Mutational analysis of a minibinder against an MmcQ/YjbR family protein

The target was an MmcQ/YjbR family DNA-binding protein with the sequence: MHETAKRLALELPFVELCWPFGPEFDVFKIGGKIFMLSSELCGVPFINLKSDPQKSLLNQQIYPSIKPGYHMNKKHWISVYPGDEISEALLHDLINDSWNLVIDGLAKRDQKRLRPDSTVNQ

The starting minibinder had the sequence: MNNFSLEELEEMERELEKAAAPVERLLKIAQKPDIYDPVFYALYVLGNRLDQAIIIAQRQIEEKKKQQ

The two are predicted to dock like this:
């Protein structure tokens, strides 16, 4: 799961991968802010993503492997655990949503810089 | 197998849960992951290690109950 999530996150533009406390926790940033954090608990890998509060509640109802953010703000963050219902397509959508939500919180100048396809000459 | 009694394991599990509560409160104070913050990452790792210890203790309690 971590390997797939890492590949999908790094396909997004301007993503910075860092390890503030060693290789155990991959930290993915956009515009200097976290949009994905890879974690593990007792051998179980999971990822933490920013999510719209309404979508978060719906996804938690639909997908047993999606839970409130582990040690993060539970209104705005989710944790995605391994599960047969967590397709690569769903993971891709959740990662893109988090990346976009974090960019949406930045100054408009930074949003344009980080989204060249969506902000250039529109 | 471990050298702890069931009662010792249960006390350890309870004390670990007590230790985790203030860490969770500190995490709520430090929940500004929008900018890299070494205090948040240290607390996240500490909370993760405490949760791991709780799970290990719970598994040892269940194993001890099967042996008694």
């Amino acid at each position: 799961m971590h390997e797939t999530a890492k590949r999908l996150a790094l396909e997004l533009p301007f993503v910075e991968l860092c390890w503030p406390f060693g290789p155990e926790f991959d930290v993915f940033k956009i515009g200097g802010k976290i949009f994905m954090l890879s974690s593990e608990l007792c051998g179980v890998p999971f990822i933490n993503l920013k999510s719209d509060p309404q979508k978060s509640l719906l996804n938690q109802q639909i997908y047993p492997s999606i839970k409130p953010g582990y040690h993060m703000n539970k209104k705005h963050w989710i944790s995605v655990y391994p599960g047969d219902e967590i397709s690569e397509a769903l993971l891709h959508d959740l990662i893109n949503d988090s990346w976009n939500l974090v960019i949406d919180g930045l100054a408009k100048r930074d949003q344009k810089r980080l989204r060249p396809d969506s902000t250039v000459n529109q | 197998m471990n050298n702890f009694s069931l009662e010792e394991l249960e006390e350890m599990e309870r004390e670990l849960e007590k230790a985790a509560a203030p860490v969770e409160r500190l995490l709520k104070i430090a929940q500004k992951p929008d900018i890299y913050d070494p205090v948040f990452y240290a607390l996240y790792v500490l909370g993760n290690r405490l949760d791991q210890a709780i799970i290990i203790a719970q598994r040892q309690i269940e194993e001890k109950k099967k042996q008694q």

All structures and outcomes described here were predicted by computation, and none was measured.

The first mutant carried asparagine in place of Asp51, in the binder's second helix, and was expected to be a far weaker binder. Asp51 had rested against target Leu41 and Tyr70 and hydrogen bonded to Tyr70 and His71, whereas the mutant could not be placed reliably. Because the side chains are similar in size, the carboxylate itself probably mattered.

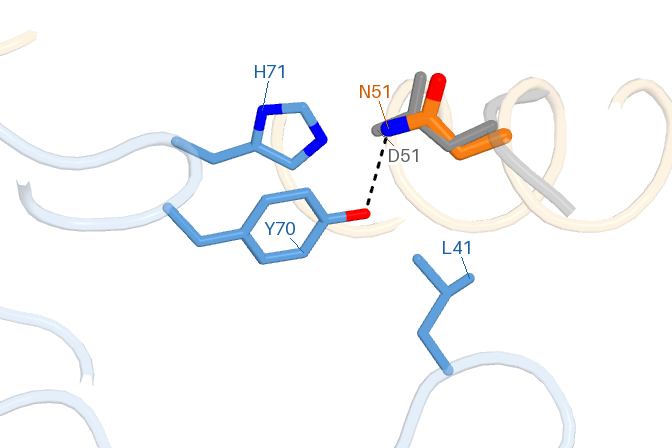
Asparagine (orange) in place of binder Asp51 (gray), with target Leu41, Tyr70 and His71 (blue). Only one of the repeated predictions is pictured each time, with dashes for its possible hydrogen bonds; the text counts only contacts that most of the models share.

Alanine in place of Tyr41, in the same helix, came out ahead in the prediction and became the parent sequence. The tyrosine had touched target Pro20, Phe21 and Ile34, while alanine reached only Phe21. Improvement despite lost contact suggested that the large ring had crowded this patch.

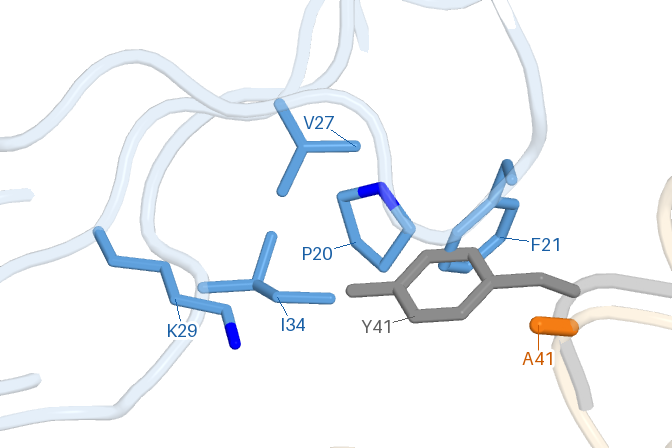
Alanine in place of binder Tyr41, with target Pro20, Phe21 and Ile34.

Tyrosine in place of the neighbouring binder residue, Phe40, came out behind the new parent in the prediction. The ring still met target Phe21, but exchanged contact with Met72 for a hydrogen bond to the His71 backbone. That bond apparently did not repay the lost nonpolar packing.

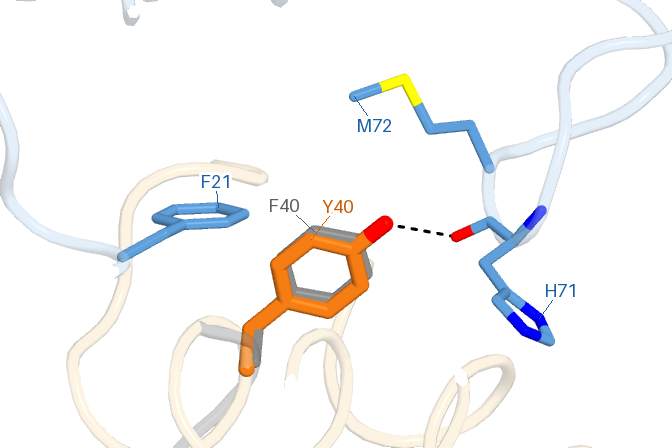
Tyrosine in place of binder Phe40, with target Phe21, His71 and Met72.

The next mutant combined asparagine in place of Leu27, in the first helix, with tyrosine in place of Val45 and histidine in place of Gly47, in the second. It was expected to be a much weaker binder. Although His47 hydrogen bonded to target His71, Asn27 hardly reached that residue and binder Glu24 lost its bond to it. Tyr45 kept target Phe25 but lost Phe21. No single mutation could be blamed.

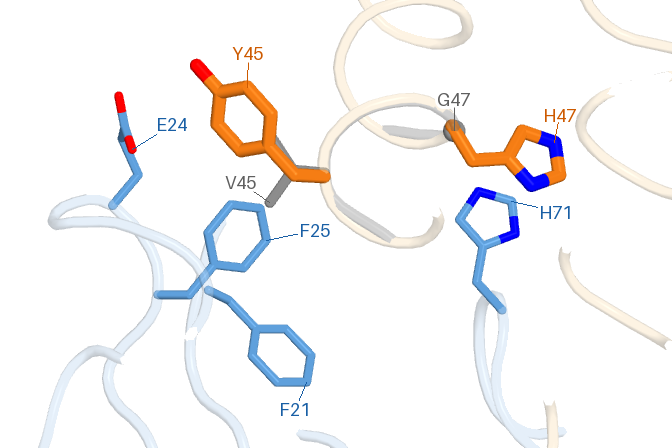
Tyrosine and histidine in place of binder Val45 and Gly47, with target Phe21, Phe25 and His71.

Lysine in place of Tyr36 in the binder's loop, glycine in place of Ala41 and isoleucine in place of Asp51 together came out far behind in the prediction. No dependable complex emerged. Loss of the aspartate's hydrogen bonds may have sufficed, given the result with asparagine there.

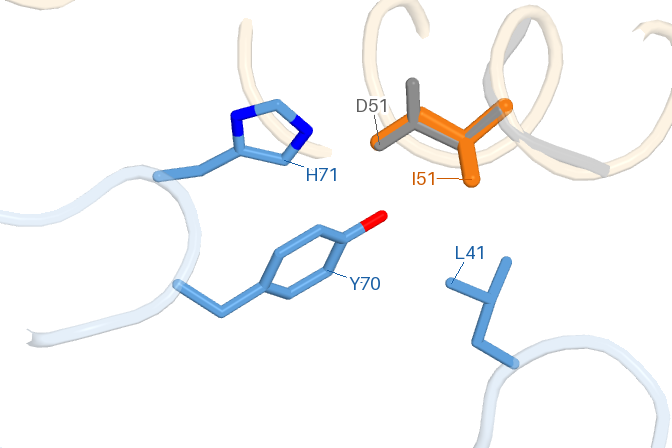
Isoleucine in place of binder Asp51, overlaid on the parent's pose, with target Leu41, Tyr70 and His71.

Histidine in place of Gln31, in the binder's first helix, came out about level in the prediction and was not retained. Like glutamine, it lay against target Met72 and Asn73 and hydrogen bonded to the Asn73 backbone. An added contact with target Trp77 brought no evident benefit.

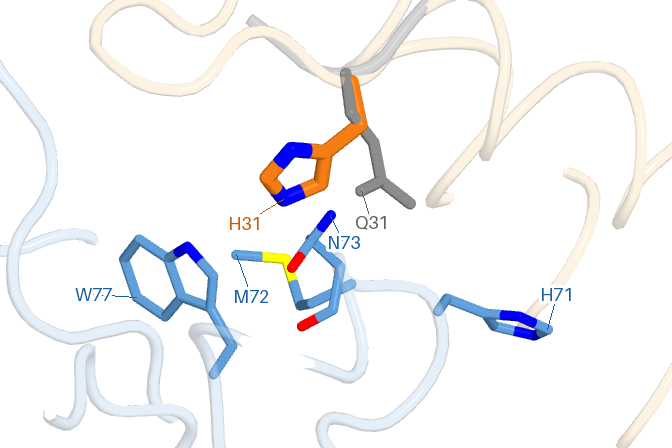
Histidine in place of binder Gln31, with target Met72, Asn73 and Trp77.

With glutamate in place of Asn48 in its second helix, the design was expected to be a far weaker binder. The asparagine had touched target Phe25 and hydrogen bonded to Tyr70; the mutant's placement was uncertain. A negative charge may have been costly to bury among these aromatic rings.

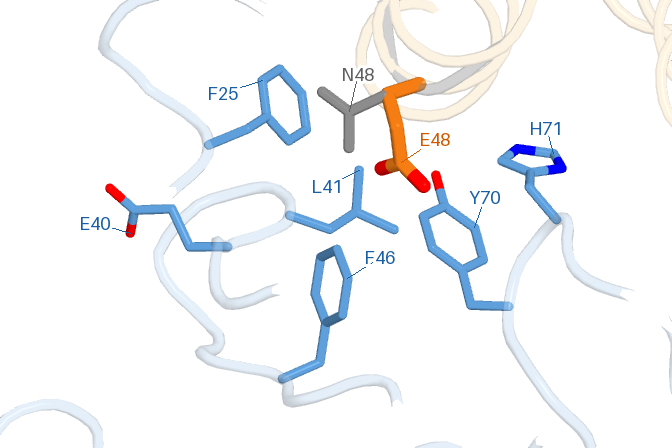
Glutamate in place of binder Asn48, overlaid on the parent's pose, with target Phe25, Glu40 and Tyr70.

Alanine in place of binder Gln31 left the prediction essentially unchanged, and the parent sequence was kept. Contact with target Met72 and Asn73 survived without the backbone hydrogen bond. Nearby, binder Pro33 gained contacts with target His76 and Trp77, and binder Asp34 left target Lys33 for a salt bridge with Lys50, possibly compensating.

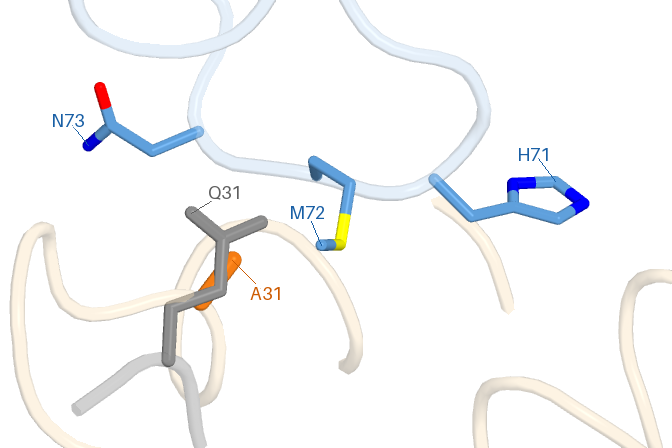
Alanine in place of binder Gln31, with target Met72 and Asn73.

A mutant with glutamine in place of Phe40, isoleucine in place of Ala41 and aspartate in place of Tyr44, all in the second helix, came out far behind in the prediction. It had no reliable binding mode. Tyr44 had nestled among target Phe21, Phe25, Leu37, Tyr70, His71 and Met72, hydrogen bonding to target Asn48 and the Tyr70 backbone. This largely hydrophobic pocket probably disfavoured aspartate, although the mutations were not separated.

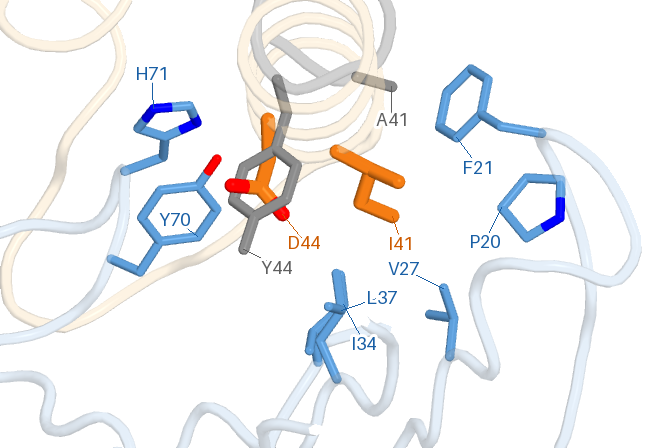
Aspartate and isoleucine in place of binder Tyr44 and Ala41, with target Phe21, Leu37 and Tyr70.

Asparagine in place of Gln31, proline in place of the loop residue Asp34 and tyrosine in place of Gly47 were together expected to give a much weaker binder. The mutant could not be positioned with confidence, so its contacts offered no explanation. Gly47 had only grazed target Tyr70 and His71, and there may have been little room for a ring.

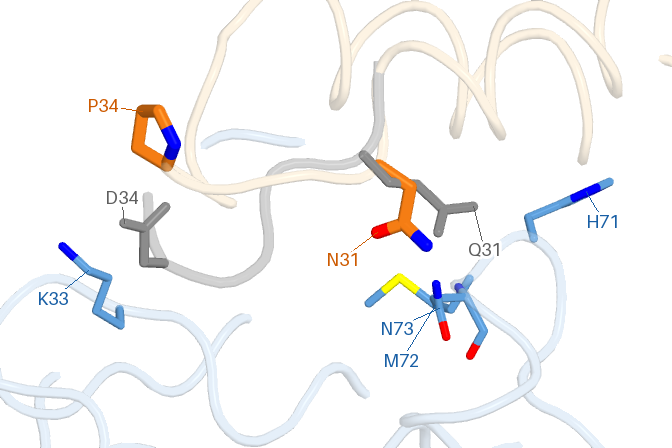
Asparagine and proline in place of binder Gln31 and Asp34, overlaid on the parent's pose, with target Lys33, Met72 and Asn73.

Leucine in place of binder Tyr44 came out behind in the prediction. It reached only Phe25 and His71 of the target's pocket and lacked the tyrosine's hydrogen bonds, while binder Phe40 lost touch with target Phe21. New polar contacts elsewhere did not make up the difference. Hydrophobicity alone therefore seemed insufficient here.

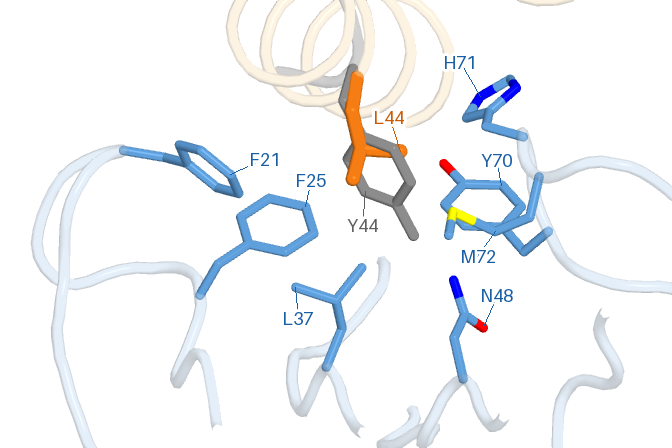
Leucine in place of binder Tyr44, with target Phe25, Leu37, Asn48, Tyr70 and His71.

Proline in place of Ala41, histidine in place of Asn48 and glutamate in place of Gln52, all in the second helix, were expected to make a stronger binder. This mutant became the parent sequence. Pro41 preserved the contact with target Phe21, and Glu52 touched target Leu41 as well as Cys42. His48 lay against target Phe25, Leu41, Phe46 and Tyr70, hydrogen bonding to the Glu40 backbone instead of Tyr70. A polar ring plausibly filled this site better, but its contribution was not isolated.

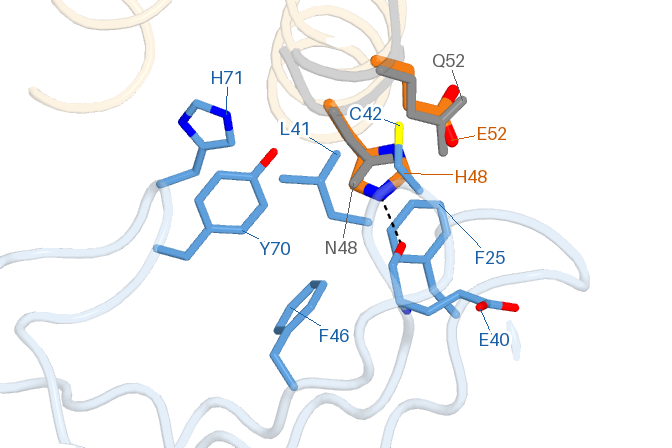
Histidine and glutamate in place of binder Asn48 and Gln52, with target Phe25, Glu40, Leu41, Cys42 and Phe46.

With tryptophan in place of Phe40, the binder came out behind this parent in the prediction. The larger ring still contacted target Phe21 and Met72, but binder Tyr36 no longer rested on target Ile34. The extra bulk may have displaced the adjacent loop.

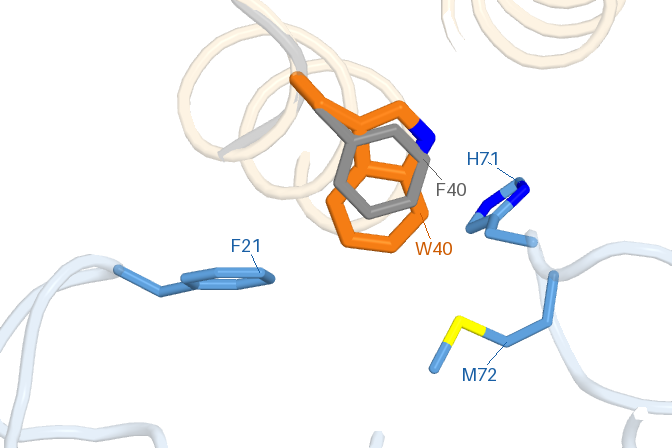
Tryptophan in place of binder Phe40, with target Phe21, His71 and Met72.

In the binder's first helix, isoleucine in place of Leu27, histidine in place of Gln31 and valine in place of Pro33 came out ahead in the prediction and were all carried forward. Their own contacts did not explain the gain: Ile27 and His31 kept their predecessors' partners, and position 33 still made no lasting contact. The loop may have settled differently, since binder Asp34 lost its salt bridge to target Lys33, while binder Tyr36 gained contact with that lysine and a hydrogen bond to the target's Ile34 backbone.

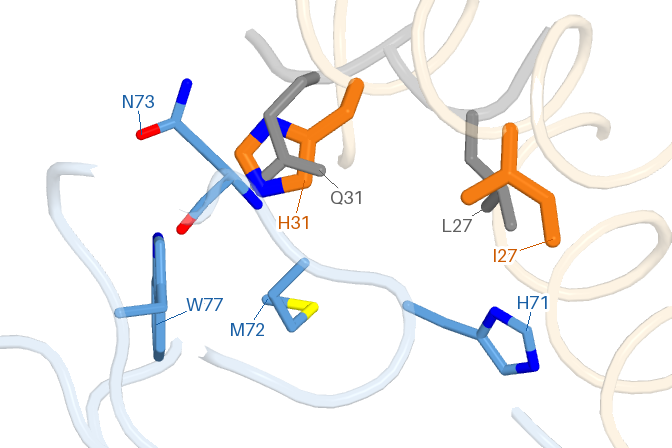
Histidine and isoleucine in place of binder Gln31 and Leu27, with target His71, Met72 and Asn73.

Proline in place of Val33, tyrosine in place of Pro41 and asparagine in place of His48 restored three starting residues, and the result was expected to be a far weaker binder. Asn48 lacked the histidine's packing against target Leu41 and Phe46. Tyr41 again reached target Pro20, and binder Phe40 lost target Met72. This agreed with the earlier preferences at positions 41 and 48 without apportioning the loss.

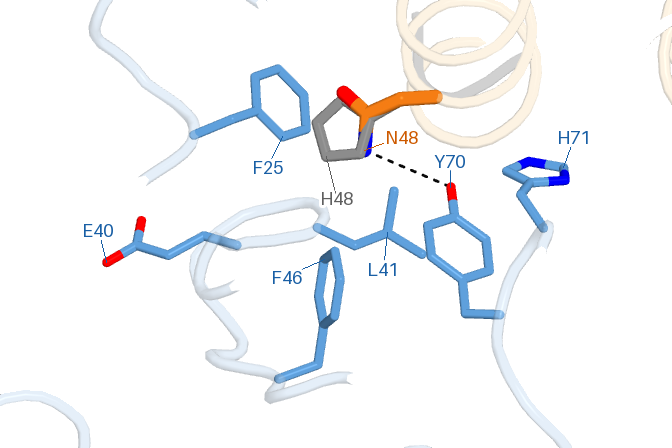
Asparagine in place of binder His48, with target Phe25, Leu41, Phe46 and Tyr70.

Arginine in place of binder Tyr36 came out behind in the prediction. Tyrosine had lain against target Lys33 and Ile34 and bonded to the latter's backbone, whereas arginine merely brushed Gly32. A flexible, positive side chain was probably a poor substitute for a ring beside the target's lysine.

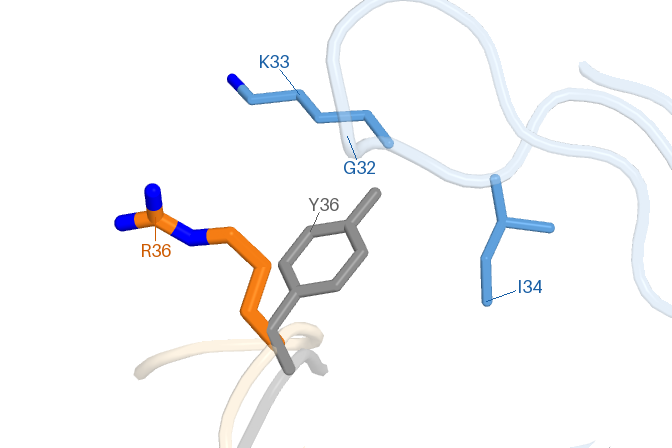
Arginine in place of binder Tyr36, with target Gly32, Lys33 and Ile34.

The best design overall had acquired Ile27, His31, Val33, Pro41, His48 and Glu52. It had a confidently modelled interface and was expected to be a far stronger binder than the starting design. Its sequence was: MNNFSLEELEEMERELEKAAAPVERLIKIAHKVDIYDPVFPALYVLGHRLDEAIIIAQRQIEEKKKQQ

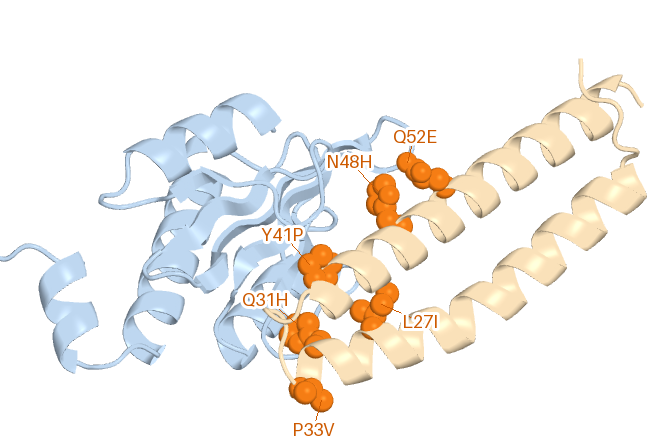
The final complex, with the target pale blue, the binder pale orange and side chains differing from the start as orange spheres.

Taken together, the predictions favoured an interface carried mainly by the binder's second helix. They preferred aspartate at position 51 to hydrogen bond with target Tyr70 and His71, tyrosine at 44 to fill the pocket and bond within it, and phenylalanine at 40 against target Phe21 and Met72. A compact residue suited position 41, either alanine or, in a combined mutant, proline. Histidine at 48 was also favoured, though only alongside other mutations. Outside this helix, tyrosine at 36 held the loop against target Lys33 and Ile34, an aliphatic residue at 27 covered target His71, and position 31 was tolerant.

The predictions disfavoured asparagine at binder position 51, glutamate at 48, leucine at 44, tyrosine at 41, tyrosine or tryptophan at 40, and arginine at 36. Rings at 47 were suspect, but never tested alone. Additional contacts did not by themselves improve predicted binding, which appeared to depend on matching each side chain's size and polarity to its site.